Student: The target is a DUF4357 domain-containing protein from Bacillota: MTVNAKCKRSSEGYIVLHGSVINSKTNEKTCSGVAKKARDRAKVDENNVLLEDVLFSSPSAASMFVTGASSNGYTAWKTADGKTLKDVETSEANEL

The starting nanobody, numbered sequentially, is: EVQLVESGGGLVQAGGSLRLSCVASGISLEYMYLAWYRQPPGNERDWVATILFRRTKYADSVKGRFTVSRDNAKNTLYLQMNSLEPEDTATYYCWDYDMEIWGQGTLVTVSS

A model of the two together, with the target as the first chain:
Amino acid sequence: MTVNAKCKRSSEGYIVLHGSVINSKTNEKTCSGVAKKARDRAKVDENNVLLEDVLFSSPSAASMFVTGASSNGYTAWKTADGKTLKDVETSEANEL
Amino acid sequence: EVQLVESGGGLVQAGGSLRLSCVASGISLEYMYLAWYRQPPGNERDWVATILFRRTKYADSVKGRFTVSRDNAKNTLYLQMNSLEPEDTATYYCWDYDMEIWGQGTLVTVSS
């Protein structure tokens, strides 16, 4: 399954940006919790393109929102140069 | 089936230490937004600590005394409790914010 989605990290959490394509199918076995509820309420167009930004407290909830299935947001989200979110946040933690 | 199971509770004297464990099955804790809560007898559940990846936060009442951590190889969330006080007496629960599930709890009693 290939989806086109963008996520912005902010001081308030992880924001899935409008314009992201949301997978239309929900895996009822692996998608639950806050991501499932957000998928049920999501405002999308006829092509499942997200119409409004959605904020999550964790990158895995954001990733699950997009894919409709269990997802590791620390490896699924990547910077433009290909670093995973895991790599980015590990570097930040070590510098403290 | 996704489950969280706490253990490690017991009776300890004030000033003592105790380490709680929360073992997960059916999910990997590594990338989850997790917390410890506690429920003193006859009261509501109160937030104690959170962990998301490498970031931790603590309630003011436990800062400097409690440490939350995670062992990914064992799929286990820990709460190290030092300098325990009678006010720490409670049933302790782990909580997964992403999946919205609770464990069953483990009782900690701190005697004076």

Tutor: All structures and binding effects here are computed predictions, not measurements.

Student: The binder's F53, in CDR2, rests against the target's Y74, K86 and E89. What does F53→L do to affinity?

Tutor: It sharply lowers predicted affinity. No reliable binding pose emerges, so perhaps leucine cannot cover the surface that the flat ring does.

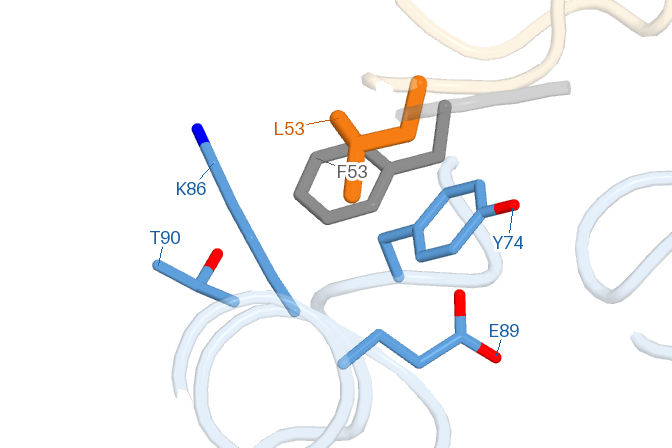
F53→L near Y74, K86, E89 and T90, with the old side chain gray, the new one orange and target residues blue. These views use one predicted model apiece and draw its polar contacts as dashes; some don't hold up in repeat predictions, and the text doesn't count them.

Student: In CDR3, D98 hydrogen-bonds to the target's S58 and, backbone to backbone, to V34. Is binding lost with D98→E?

Tutor: Yes, predicted binding declines. Both bonds survive and the glutamate leans on S58, but the binder's E100 loses contact with the target's G33. The extra length may nudge the loop aside.

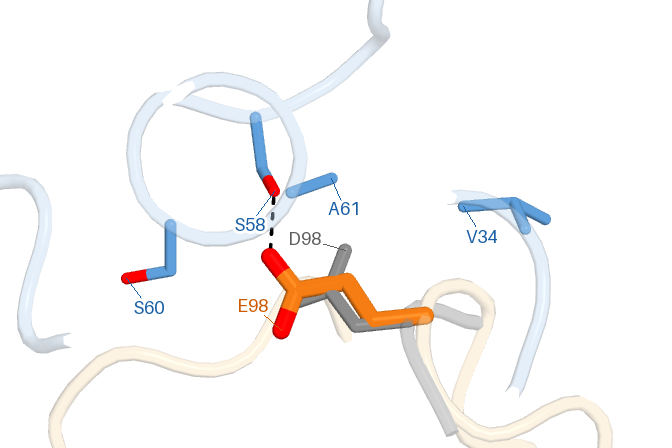
D98→E beside the target's V34, S58, S60 and A61.

Student: Its neighbor Y97 only grazes the target's V34. Should I worry about Y97→N?

Tutor: Yes, binding is predicted to worsen. Asparagine brushes the target's V34 and S57, while the binder's M99 and E100 gain packing against S32 and K37. Those contacts don't explain the decline; perhaps the ring supports the loop.

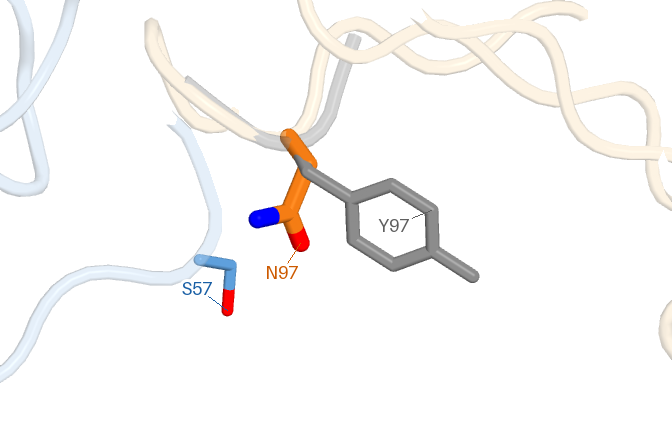
Y97→N near the target's S57.

Student: R54, in CDR2, lies against the target's T90 and hydrogen-bonds to N94. How does R54→L affect affinity?

Tutor: It raises predicted affinity, and this becomes the best design so far. Leucine keeps the T90 contact without the hydrogen bond, and the binder's E100 now packs against the target's K37. A shorter, uncharged side chain may settle more easily on this helix than flexible arginine.

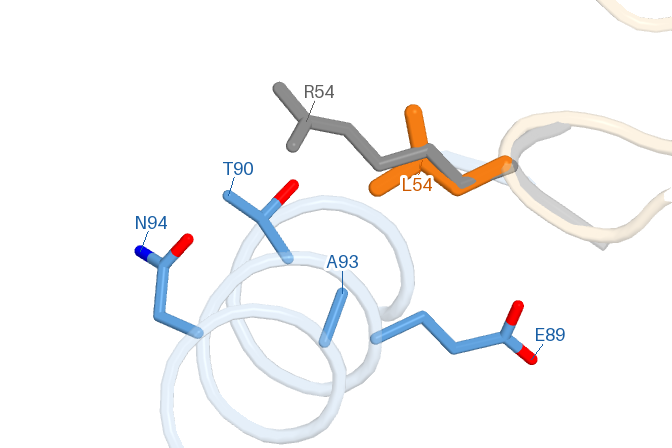
R54→L beside the target's E89, T90, A93 and N94.

Student: With L54 carried forward, does F53→Y cost binding where the ring meets the target's Y74, K86 and E89?

Tutor: Yes, modelled binding weakens. Tyrosine still touches Y74 and K86 but loses E89. The added hydroxyl may shift a closely fitted ring.

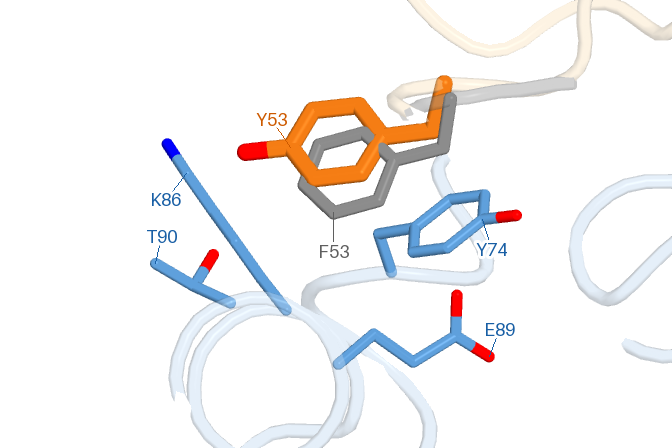
F53→Y among the target's Y74, K86, E89 and T90.

Student: Y33, in CDR1, sits against the target's S57. I'm worried Y33→S might wreck binding. Should I be?

Tutor: Yes, it is predicted to get much worse. Serine still touches S57, though the binder's E100 stops packing against the target's K37. Serine may be too small to engage this strand's edge well.

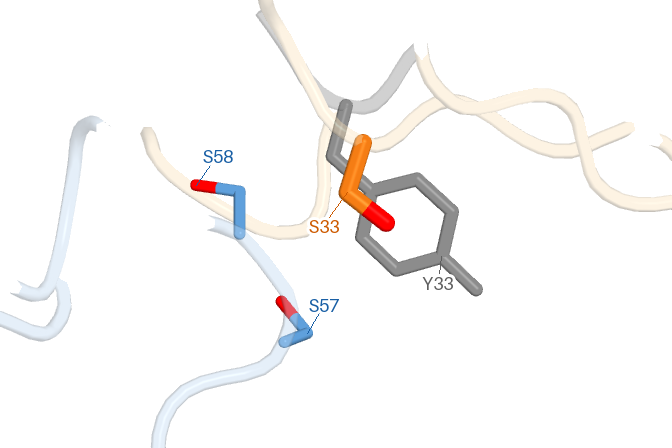
Y33→S near the target's S57 and S58.

Student: What does D98→P do, given the aspartate's hydrogen bonds to the target's V34 and S58?

Tutor: Predicted affinity drops steeply, with no dependable pose. Proline lacks both a carboxylate and a backbone NH, and it constrains the loop, so it probably cannot reproduce those bonds.

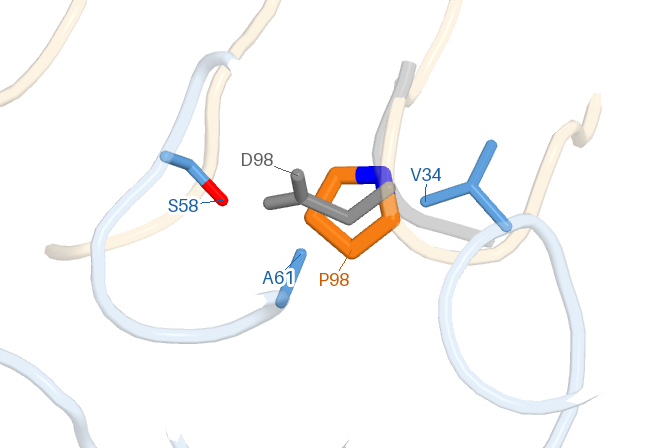
D98→P near the target's V34, S58 and A61.

Student: Back to Y33 and its contact with the target's S57. Is binding lost with Y33→N?

Tutor: No, it's preserved in the prediction, though without a gain, so tyrosine stays. Asparagine hydrogen-bonds to S57, which may compensate for the missing ring in a way serine does not.

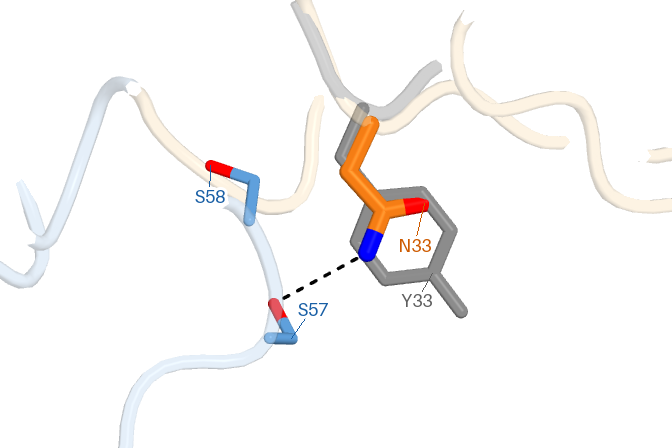
Y33→N beside the target's S57 and S58.

Student: Should I be nervous about D98→M, again replacing the hydrogen-bond partner of the target's V34 and S58?

Tutor: Yes, binding is expected to suffer badly, and the complex has no trustworthy pose. Methionine keeps a normal backbone, which suggests that aspartate's side chain matters too.

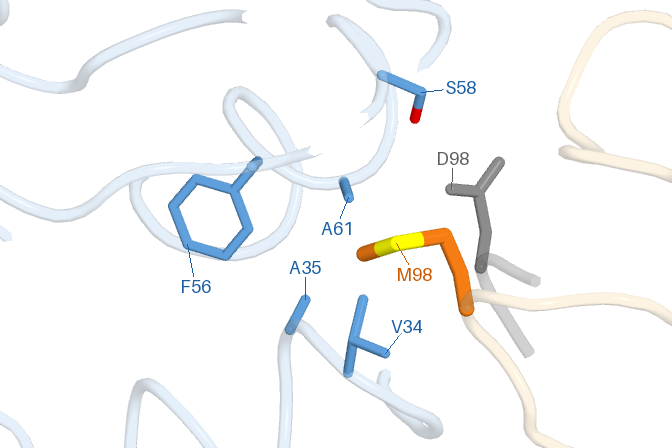
D98→M laid onto the earlier design's pose, near the target's V34, A35, F56, S58 and A61.

Student: And what does D98→Q do to affinity at that same V34 and S58 site?

Tutor: It greatly lowers it in the model, again leaving the pose uncertain. Glutamine is about as long as glutamate but neutral, so its larger penalty hints that negative charge matters here.

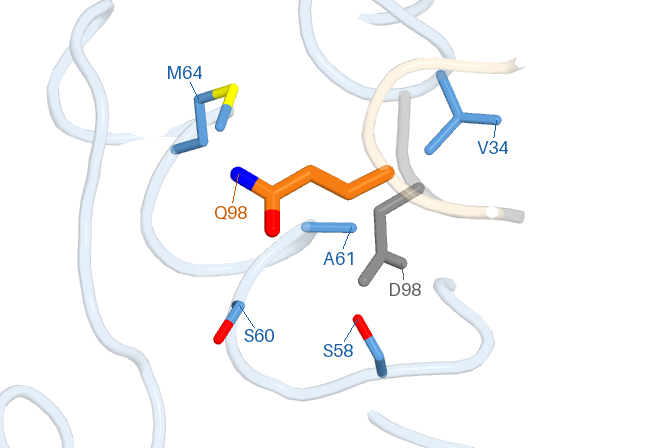
D98→Q laid onto the earlier design's pose, near the target's V34, S58, S60, A61 and M64.

Student: Does D98→I, a branched side chain in place of the one bonding to the target's S58, lose binding?

Tutor: Yes, predicted binding falls heavily, without a convincing pose. Isoleucine's side chain cannot hydrogen-bond, and its bulk may crowd the backbone pairing with the target's V34.

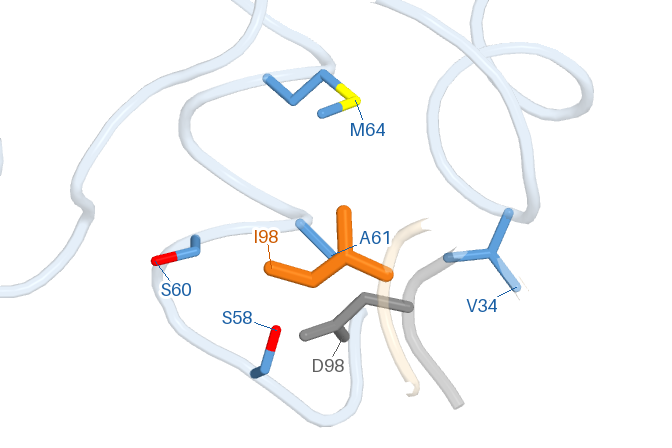
D98→I near the target's V34, S58, S60, A61 and M64.

Student: F53→I removes the ring lying on the target's Y74, K86 and E89. Is that cause for concern?

Tutor: Yes, binding is predicted to be far weaker, and no pose is well supported. Together with leucine and tyrosine, this suggests that the patch needs a flat, unadorned ring, and that hydrophobicity alone is insufficient.

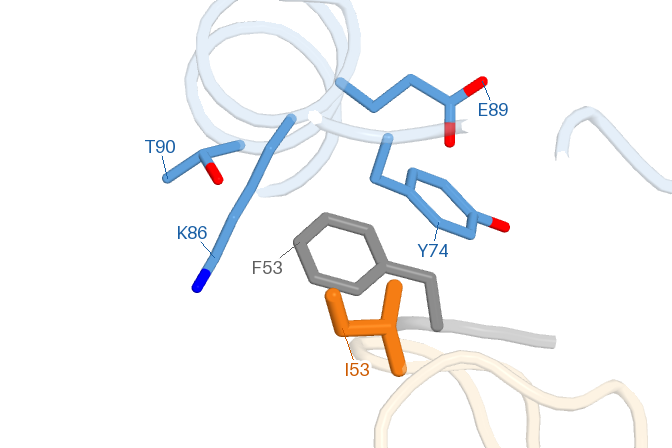
F53→I near the target's Y74, K86, E89 and T90.

Student: The binder's T56, in CDR2, has no consistent contact with the target. What does T56→I do?

Tutor: Nothing meaningful; predicted affinity holds steady, and threonine stays. Isoleucine makes no lasting contact either, which probably explains the indifference.

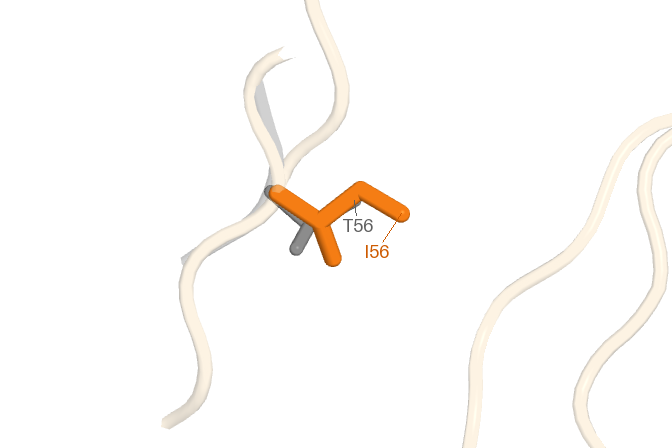
T56→I, with no target residue close enough to be drawn.

Student: L54 rests on the target's T90. Is binding lost with L54→T?

Tutor: No, modelled binding is about the same, so leucine is kept. Threonine touches the target's A93 instead, one helical turn along. Either compact, uncharged residue seems to suit this surface.

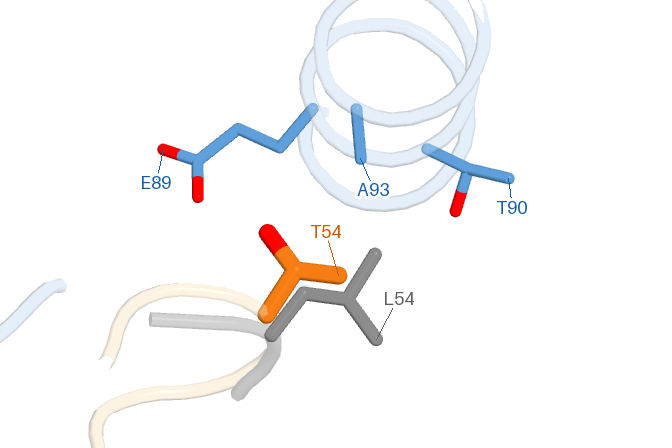
L54→T beside the target's E89, T90 and A93.

Student: L52, in CDR2, nestles against the target's S58, P59 and Y74. Might L52→F wreck binding?

Tutor: Yes, a large loss is predicted. Phenylalanine gives up those contacts for the target's Y14. The binder's Y97 gains packing on the target's V34 and S57 and a hydrogen bond to the S57 backbone, while the binder's Y31 loses its backbone hydrogen bond to S60. The ring probably doesn't fit leucine's niche and shifts the interface.

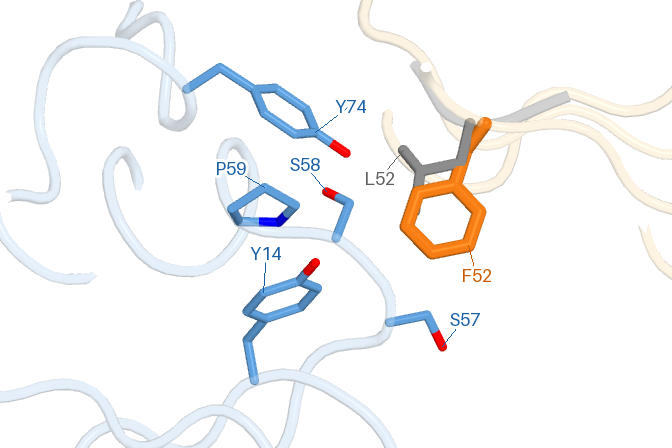
L52→F among the target's Y14, S57, S58, P59 and Y74.

Student: How does L52→N change affinity at that S58, P59 and Y74 niche?

Tutor: It lowers predicted affinity severely, and no credible pose appears. Asparagine is similar in shape but polar, likely a poor partner for proline and tyrosine rings. Both size and nonpolar character seem to count.

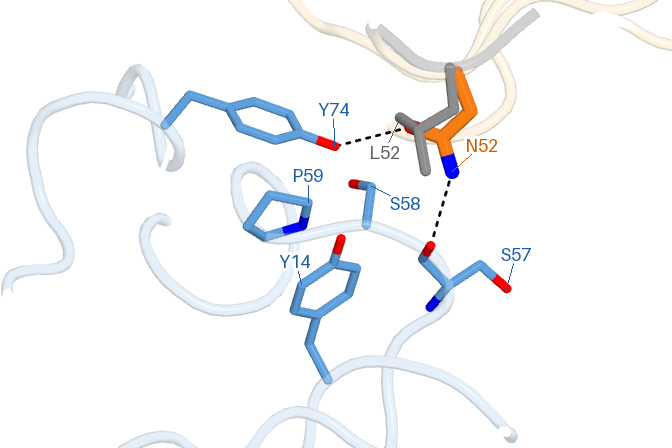
L52→N among the target's Y14, S57, S58, P59 and Y74.

Student: E100, in CDR3, touches the target's G33, V34 and K37 and forms a salt bridge with that lysine. Is binding lost with E100→D?

Tutor: No, the prediction is a gain, and the replacement is kept. Aspartate retains only the salt bridge. The binder's Y97 now packs on the target's V34 and F56 and hydrogen-bonds to the S57 backbone, although the binder's Y31 loses its backbone hydrogen bond to S60. The shorter acid may let CDR3 settle closer. Similar shifts accompany L52→F, so they are no guarantee of improvement on their own.

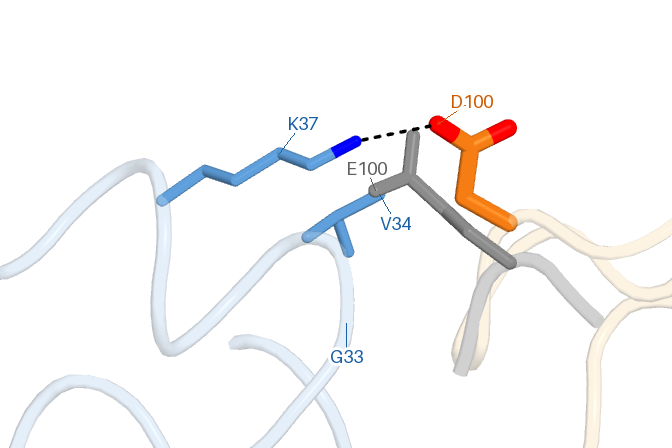
E100→D beside the target's G33, V34 and K37.

Student: Which design is best overall?

Tutor: The one with R54→L + E100→D. It is predicted to bind far better than the start, with a confidently modelled interface: EVQLVESGGGLVQAGGSLRLSCVASGISLEYMYLAWYRQPPGNERDWVATILFLRTKYADSVKGRFTVSRDNAKNTLYLQMNSLEPEDTATYYCWDYDMDIWGQGTLVTVSS

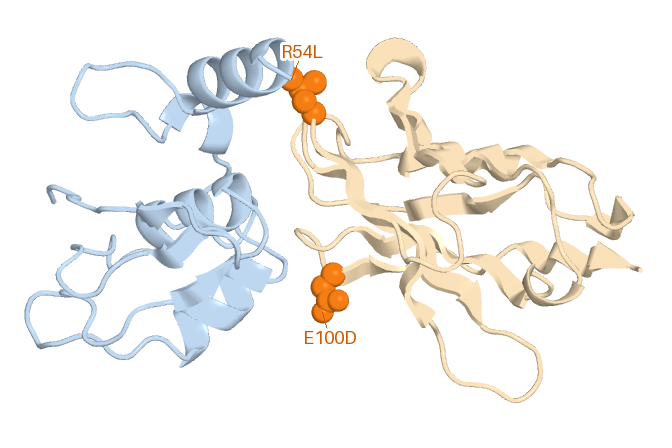
The final complex, with the target pale blue, the binder pale orange and the side chains changed by R54→L + E100→D as orange spheres.

Student: So what does this target want from a binder?

Tutor: In CDR2, the predictions favor leucine at 52 against the target's S58, P59 and Y74, and phenylalanine at 53 against Y74, K86 and E89. Position 54 prefers something compact and uncharged, leucine or threonine, by the target's T90 and A93, while 56 accepts either threonine or isoleucine.

In CDR3, they favor aspartate at 98, bonding to the target's V34 and S58, and another aspartate at 100, paired with K37. Tyrosine at 97 lies across the target's V34, F56, S57 and S58. In CDR1, position 33 can meet the target's S57 with tyrosine's packing or asparagine's hydrogen bond.

The binder's Y31 also contacts the target's N72, Y74 and K86, and its R55 engages Y14 and E89, but no step tests either.

The predictions argue most strongly against phenylalanine or asparagine at 52, aliphatic residues at 53, serine at 33 and uncharged residues at 98. Tyrosine at 53, asparagine at 97 and glutamate at 98 carry smaller but clear predicted costs.